The target is the dTTP/UTP pyrophosphatase of Sphingopyxis alaskensis.

Target sequence: MPALVLASTSPRRRELLARIGVMPARIAAPEIDETPLKGELPRDYVVRLARGKALAVARAPDEVVLAGDTTVSVGRRILEKPADEPDLRRMLGLLSGRRHHVWSGVCVVGTDGKARVRAVDTIVAFKALSAAEIDAYVASGEGMGKAGGYAIQGRAEAFVRFLSGSHSNVVGLPLFETRALLSSVGIPLG

Starting binder sequence: DKELIEKYKNNYADDESDFKEALEEFREKVENGEEIEEDDQQELRLSKEDMEELKRKLEEAIAKQ

In silico complex, binder last:
Amino acid sequence: MPALVLASTSPRRRELLARIGVMPARIAAPEIDETPLKGELPRDYVVRLARGKALAVARAPDEVVLAGDTTVSVGRRILEKPADEPDLRRMLGLLSGRRHHVWSGVCVVGTDGKARVRAVDTIVAFKALSAAEIDAYVASGEGMGKAGGYAIQGRAEAFVRFLSGSHSNVVGLPLFETRALLSSVGIPLG
Amino acid sequence: DKELIEKYKNNYADDESDFKEALEEFREKVENGEEIEEDDQQELRLSKEDMEELKRKLEEAIAKQ
Repeated sequence: MPALVLASTSPRRRELLARIGVMPARIAAPEIDETPLKGELPRDYVVRLARGKALAVARAPDEVVLAGDTTVSVGRRILEKPADEPDLRRMLGLLSGRRHHVWSGVCVVGTDGKARVRAVDTIVAFKALSAAEIDAYVASGEGMGKAGGYAIQGRAEAFVRFLSGSHSNVVGLPLFETRALLSSVGIPLG
Repeated sequence: DKELIEKYKNNYADDESDFKEALEEFREKVENGEEIEEDDQQELRLSKEDMEELKRKLEEAIAKQ
């Protein structure tokens, strides 16, 4: 049975894997250029990053590698991590009272060295946010460091009026697709 | 009120740009004989719906002014 390498330092992805009984044999921290390409679509962006992260890991012959990347988009516009507080407010204002997409790329590299990739979309709709609600969320600090300016696992879950897709995708790793990919490379998951 | 109207105008312009880009790419796929996927059609439908809803919100905000 191959040893699983998680190519992510995200504690959320490790916690999500633990929910399905998956404990990586090791954690890798791949360094790649995460700058979106000019005109790059959100789907293409997360696929490219997930694949790039998985392939950047120095893999032993008995290892398989799992990587993910997650971003938020409104239409074709990728919402990266906020640069500062005004950018966070701009993002919350943009998401207020409308739907948006959370895209993840998931890549598994098997012992054969071949990359297997899935793109996963989840639609999320926020309630209309008052100025006071935006102020409180900004003050909480939860949105800094998060794509799209929010973390669903915290206070922002109360803003979610509607979700179509998978909650784990919005957290940072779509467990349905991840389980299938891991099974395909010899990680038995019941 | 005035800030809300300006916000809706800017958001509408962005949504319109996204819709026009998606529509142009869809037309190119048809012209080139490329396979049209369900995701391509969904993008156009959702993008158009979002743009039209934002236009409705903008018109309502202007009418209350």

All structures and binding outcomes described here were computed, and none was measured.

## Trial 1

The replacement E43K, in the binder's second helix, decreased predicted affinity. E43 had formed a salt bridge with R76, in a target loop, and the variant could not be placed reliably on the target. Lysine presumably turned that attraction into a repulsion between positive charges.

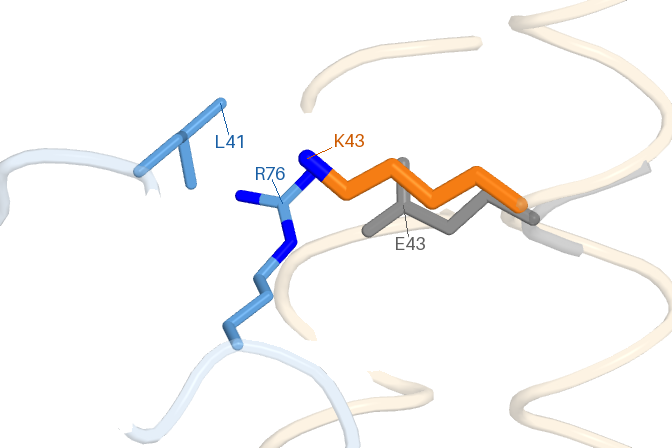
E43K near target L41 and R76, with the variant laid onto the earlier design's pose (old side chain gray, new one orange, target residues blue). Each close-up shows one of several predicted models, with close polar atoms joined by dashes; some don't hold up in repeat predictions, and the text doesn't count them.

## Trial 2

A13I, L46Q, E49K and I62L together caused a large decrease in predicted affinity. No dependable binding mode emerged. In the parent, A13 and I62 had made no lasting contact, L46 had grazed target R99, H101 and I123, and E49 had paired with target R99. The charge reversal at position 49 was a plausible cause, although it was not isolated.

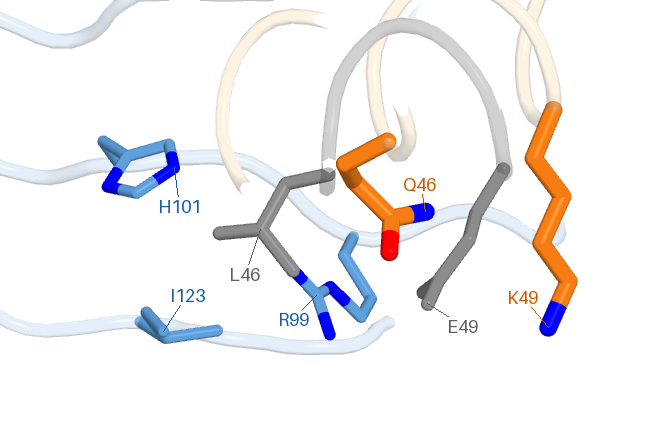
L46Q and E49K with target R99, H101 and I123.

## Trial 3

Predicted affinity decreased sharply with K7L, D14E, K20E and L54I, and the binder's placement became uncertain. K7 had hydrogen-bonded to the backbone of target G93, which a leucine side chain cannot do. D14 had formed a salt bridge with target R77, L54 had brushed target R98, and K20 had no regular partner. The loss could not be assigned to any one replacement.

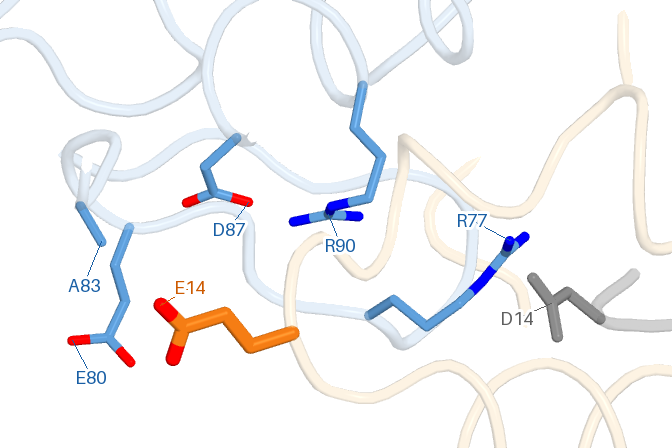
D14E near target R77, E80, A83, D87 and R90, with the variant laid onto the earlier design's pose.

## Trial 4

E49V alone produced a large decrease in predicted affinity. Valine removed the carboxylate that had paired with R99 on a target strand, and the complex was no longer modelled reliably. As with E49K, the result suggested that this position needed its negative charge.

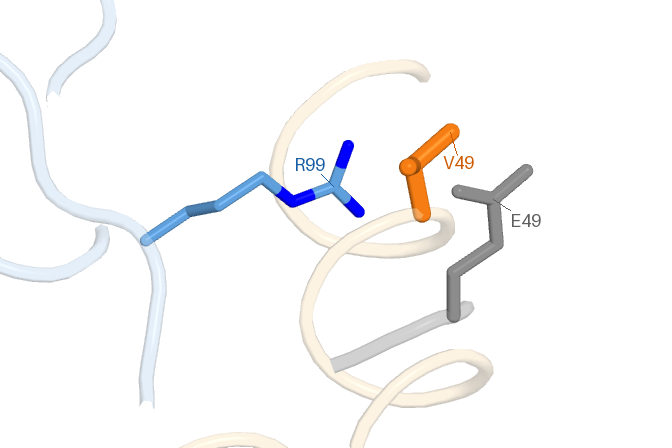
E49V beside target R99.

## Trial 5

With D14E alone, in the first helix, predicted affinity increased. Like the aspartate, the glutamate lay against target R77 and formed a salt bridge with it, while binder K7 loosened its contact with target G93. The extra methylene may have let the charges meet more comfortably, but the contacts showed no clear gain. This replacement was evidently not enough to explain the loss in trial 3, and the variant became the parent.

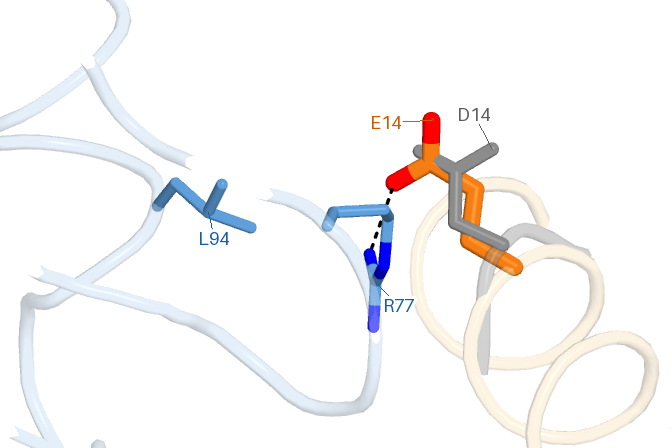
D14E with target R77 and L94.

## Trial 6

S47T, in the second helix, decreased predicted affinity greatly. S47 had not engaged the target consistently, so the contacts did not explain why the variant lacked a credible binding mode. Threonine's branched side chain may have disturbed the local helix.

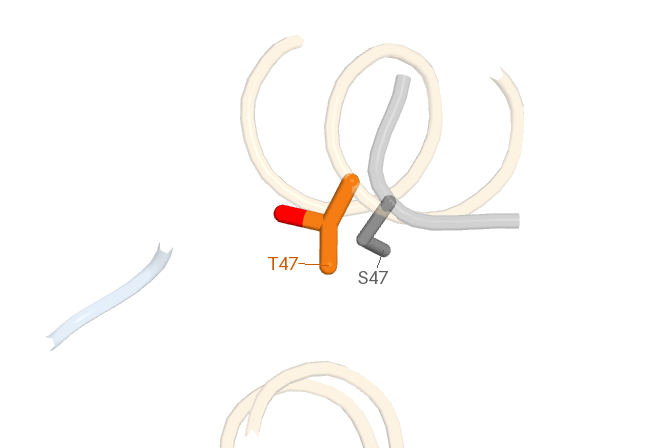
S47T, with no target residue close enough to be drawn.

## Trial 7

The combination of N11Y, E37S, L46F and D50L decreased predicted affinity. Where N11 had only skimmed target L94, Y11 rested against G93 and L94 and hydrogen-bonded to their backbone. F46 pressed more closely on target R99 and H101, while S37 lost a faint contact with target R43. L50 exchanged the aspartate's salt bridges to target R98 and R99 for packing against V74 and R98. The added packing may not have repaid the lost charge pairing, even with a new salt bridge from binder E53 to target R99.

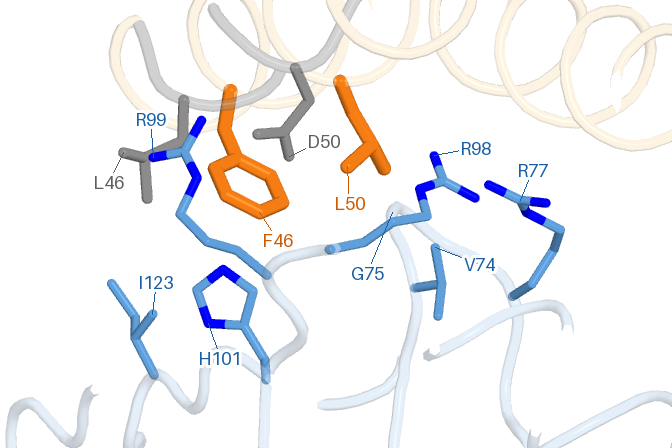
D50L and L46F with target V74, G75, R77, R98, R99, H101 and I123.

## Trial 8

A large decrease in predicted affinity followed E14D, D15Y, D39S and L46N. The variant had no well-defined position on the target. E14D undid the earlier improvement, and D15Y removed a carboxylate that had bridged target R77 and R98, so either may have contributed. D39 and L46 had made only marginal contacts, near target R43 and H101 respectively.

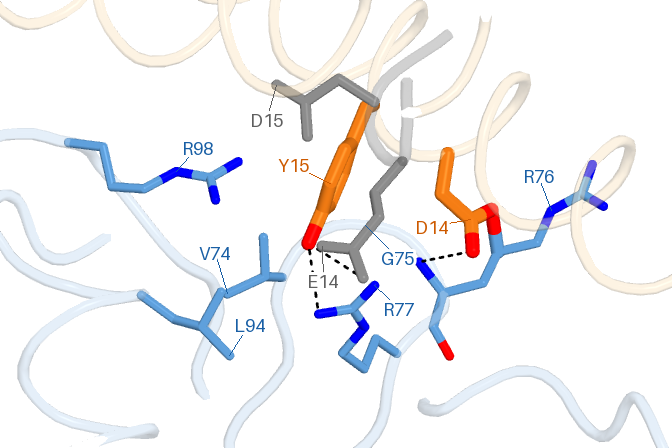
D15Y and E14D with target V74, G75, R76, R77, L94 and R98.

## Trial 9

N11H on its own decreased predicted affinity steeply. N11, in the first helix, had only just reached target L94, and the histidine variant gave no trustworthy complex. So slight an original contact did not account for the loss.

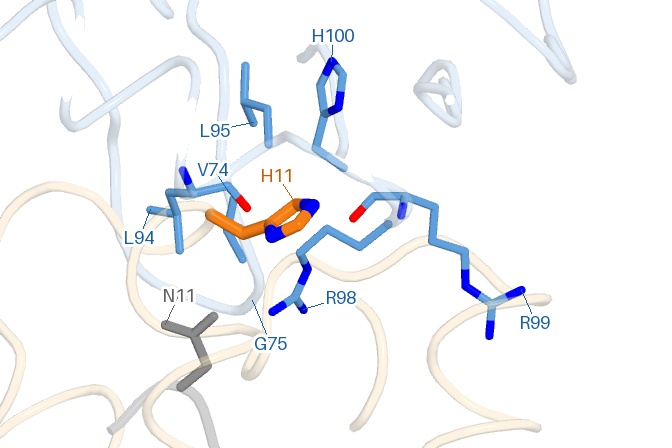
N11H near target V74, G75, L94, L95, R98, R99 and H100, with the variant laid onto the earlier design's pose.

## Trial 10

Predicted affinity decreased with K7T, E14D, E25S and L46M. T7 made a faint contact with target S96 in place of G93, D14 paired with target R77 and R98, and M46 settled against target H101. S25 offered target R76 only a hydrogen bond where glutamate had formed a salt bridge. Binder D18 also lost its hold on R76, D15 lost its pairing with target R77, and K57 came near the like-charged target R161. Poorer electrostatics may therefore have outweighed the new contacts.

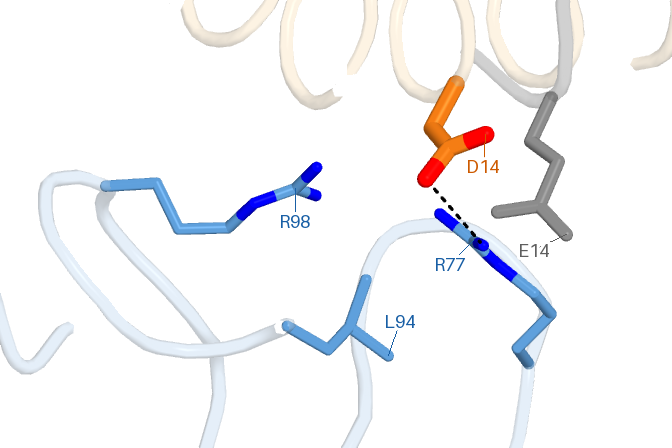
E14D with target R77, L94 and R98.

## Trial 11

N11H, D39S, L46N and E53D together increased predicted affinity. The binder shifted on the target, and H11 now lay against target L94 and R98, hydrogen-bonding to R98 and the S96 backbone. N46 went beyond leucine's loose contacts, meeting target H101 and hydrogen-bonding to D121. S39 moved closer to target R43, and D53 reached target R99, which E53 had not done consistently. Binder Y8 also met target G97, and E14 gained a salt bridge to target R98, while D15 lost its bridge to R77.

N11H had decreased predicted affinity alone, as had the set containing D39S and L46N in trial 8. The benefit therefore appeared to depend on the combination and its altered pose. All four replacements were carried forward.

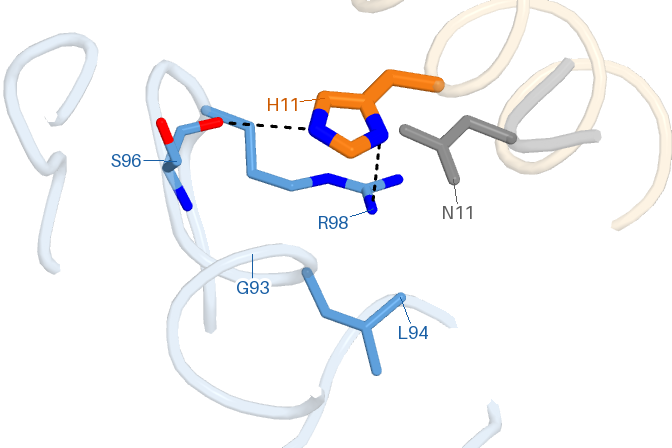
N11H with target G93, L94, S96 and R98.

## Trial 12

E25M, in the first helix, led to a decrease in predicted affinity. The salt bridge to target R76 disappeared, and methionine found no lasting partner. Taken with E25S in trial 10, this suggested that neither a neutral polar nor a hydrophobic side chain could stand in for the acid.

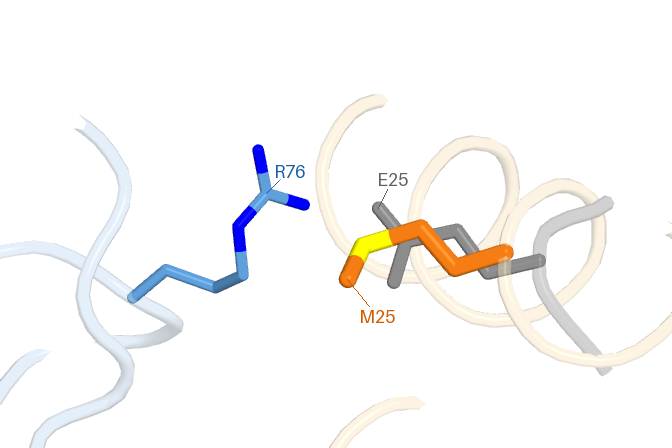
E25M beside target R76.

## Trial 13

With D18R, predicted affinity decreased substantially. D18 had rested against target R76, whereas the arginine lay against G75. Binder H11 also lost its contact with target L94 and its hydrogen bond to S96. A positive charge beside target R76 and R77 probably unsettled the first helix's fit.

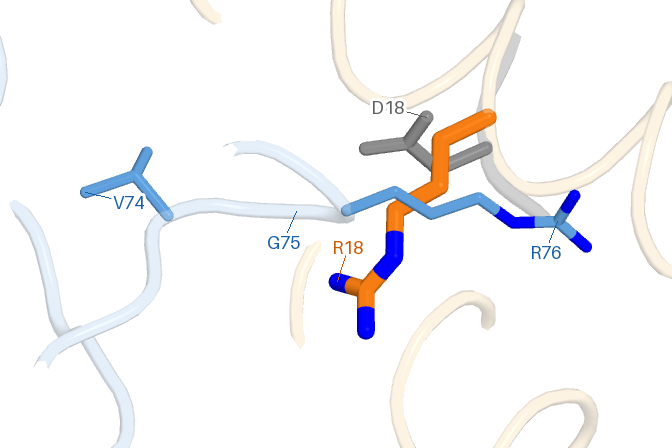
D18R with target V74, G75 and R76.

## Trial 14

Predicted affinity increased with K7M. The lysine had only grazed target G93 and S96, whereas methionine sat against S96. Binder H11 gained a hydrogen bond to the target G93 backbone, although Q42 drew away from target W103. A flexible, uncharged side chain may have seated the first helix better on this stretch of the target. The variant became the parent.

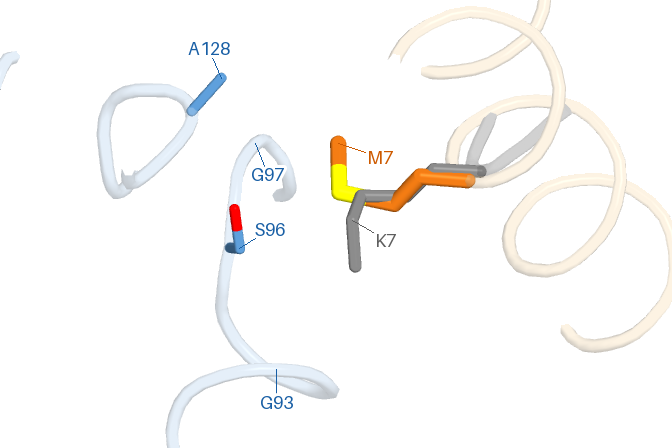
K7M with target G93, S96, G97 and A128.

## Trial 15

L4H, Y8S, D18E and Q42L together decreased predicted affinity by a wide margin. H4 made closer contact with target S96 and A128, and E18 added a salt bridge to target R77 and a hydrogen bond to the R76 backbone. L42 traded faint contacts with target W103 and D121 for one with R43. However, S8 lost the tyrosine's contact with target G97, and binder M7 and H11 both lost their interactions with target S96. Disruption around target S96 to R98 may have cost more than the new contacts supplied.

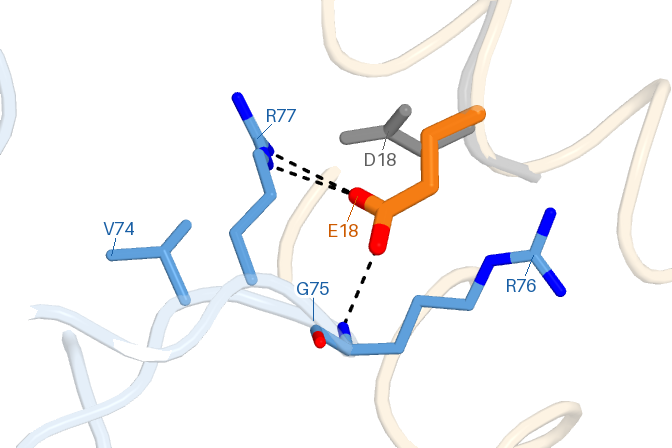
D18E with target V74, G75, R76 and R77, with the old binder laid onto the new pose.

## Trial 16

S17A left predicted affinity essentially unchanged. Neither side chain at this first-helix position engaged the target consistently, and a new contact between binder E43 and target L41 brought no evident benefit. The parent was retained.

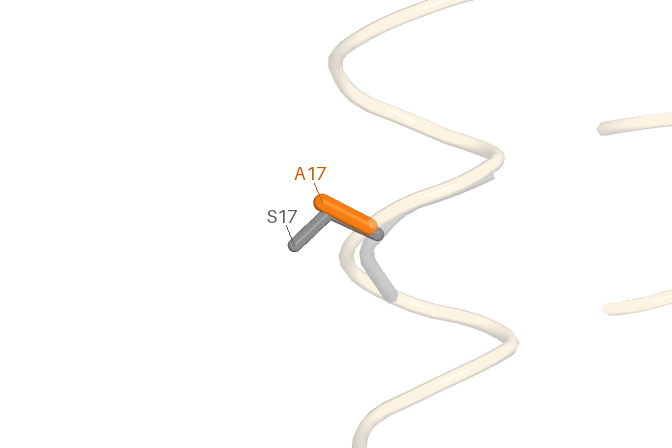
S17A, with no target residue close enough to be drawn.

## Trial 17

The set D15A, A22Q, E49W and L54E gave a large decrease in predicted affinity. A15 and W49 gave up salt bridges to target R98 and R99 respectively, and E54 loosened the leucine's contact with R98. Binder M7, Y8 and H11 also lost contacts around target G93 to G97. Tryptophan lay against target R99 and I123, Q22 moved closer to target R76, and D53 paired with target R99, but these gains apparently did not compensate.

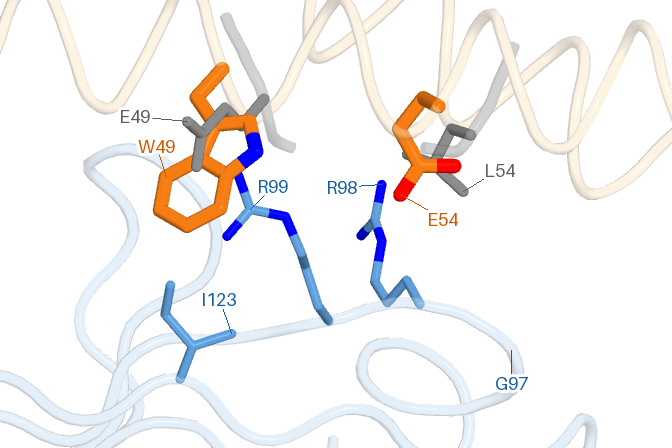
E49W and L54E with target G97, R98, R99 and I123.

## Trial 18

Predicted affinity stayed about level with R27K. This first-helix replacement preserved the positive charge, and neither residue held a contact with the target. It was not carried forward.

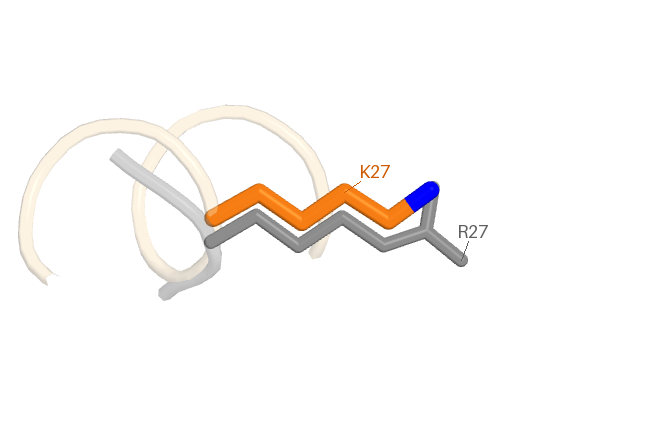
R27K, with no target residue close enough to be drawn.

## The final design

The best design was the trial 14 variant, carrying K7M, N11H, D14E, D39S, L46N and E53D. Its predicted affinity was far higher than that of the starting binder, and its interface was modelled with confidence.

Final binder sequence: DKELIEMYKNHYAEDESDFKEALEEFREKVENGEEIEESDQQELRNSKEDMEDLKRKLEEAIAKQ

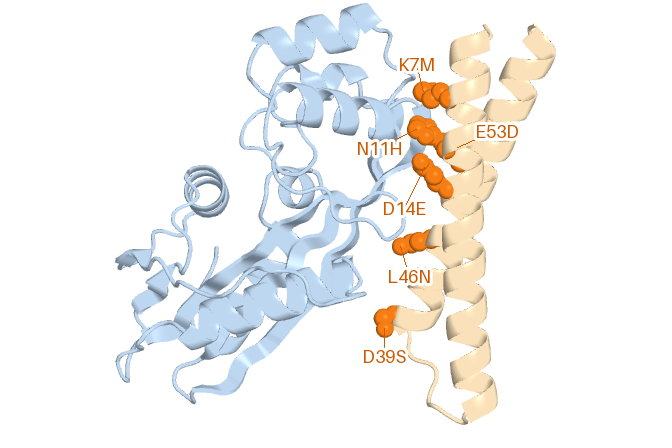
The whole final complex, with the target pale blue, the binder pale orange and side chains that differ from the start shown as orange spheres.

Above all, the predictions favored acidic side chains facing the target's arginines. Binder E25 and E43 paired with target R76, E14 with R77 and R98, D15 with R98, and E49 and D50 with R99. Single replacements supported an acid at binder positions 18, 25, 43 and 49, and glutamate over aspartate at 14.

Around target G93 to R98, the predictions favored uncharged packing from binder M7, Y8 and L54, and hydrogen bonding from H11. Histidine helped only as part of a set with small polar side chains: S39 at target R43, N46 at H101 and D121, and D53 at R99.

The changes to avoid were positive charges facing the arginines, hydrophobic side chains in place of salt-bridging acids, and threonine at binder position 47. Conservative changes at 17 and 27 were tolerated, while added contacts did not raise predicted affinity when established ones were lost with them in trials 7, 10, 15 and 17.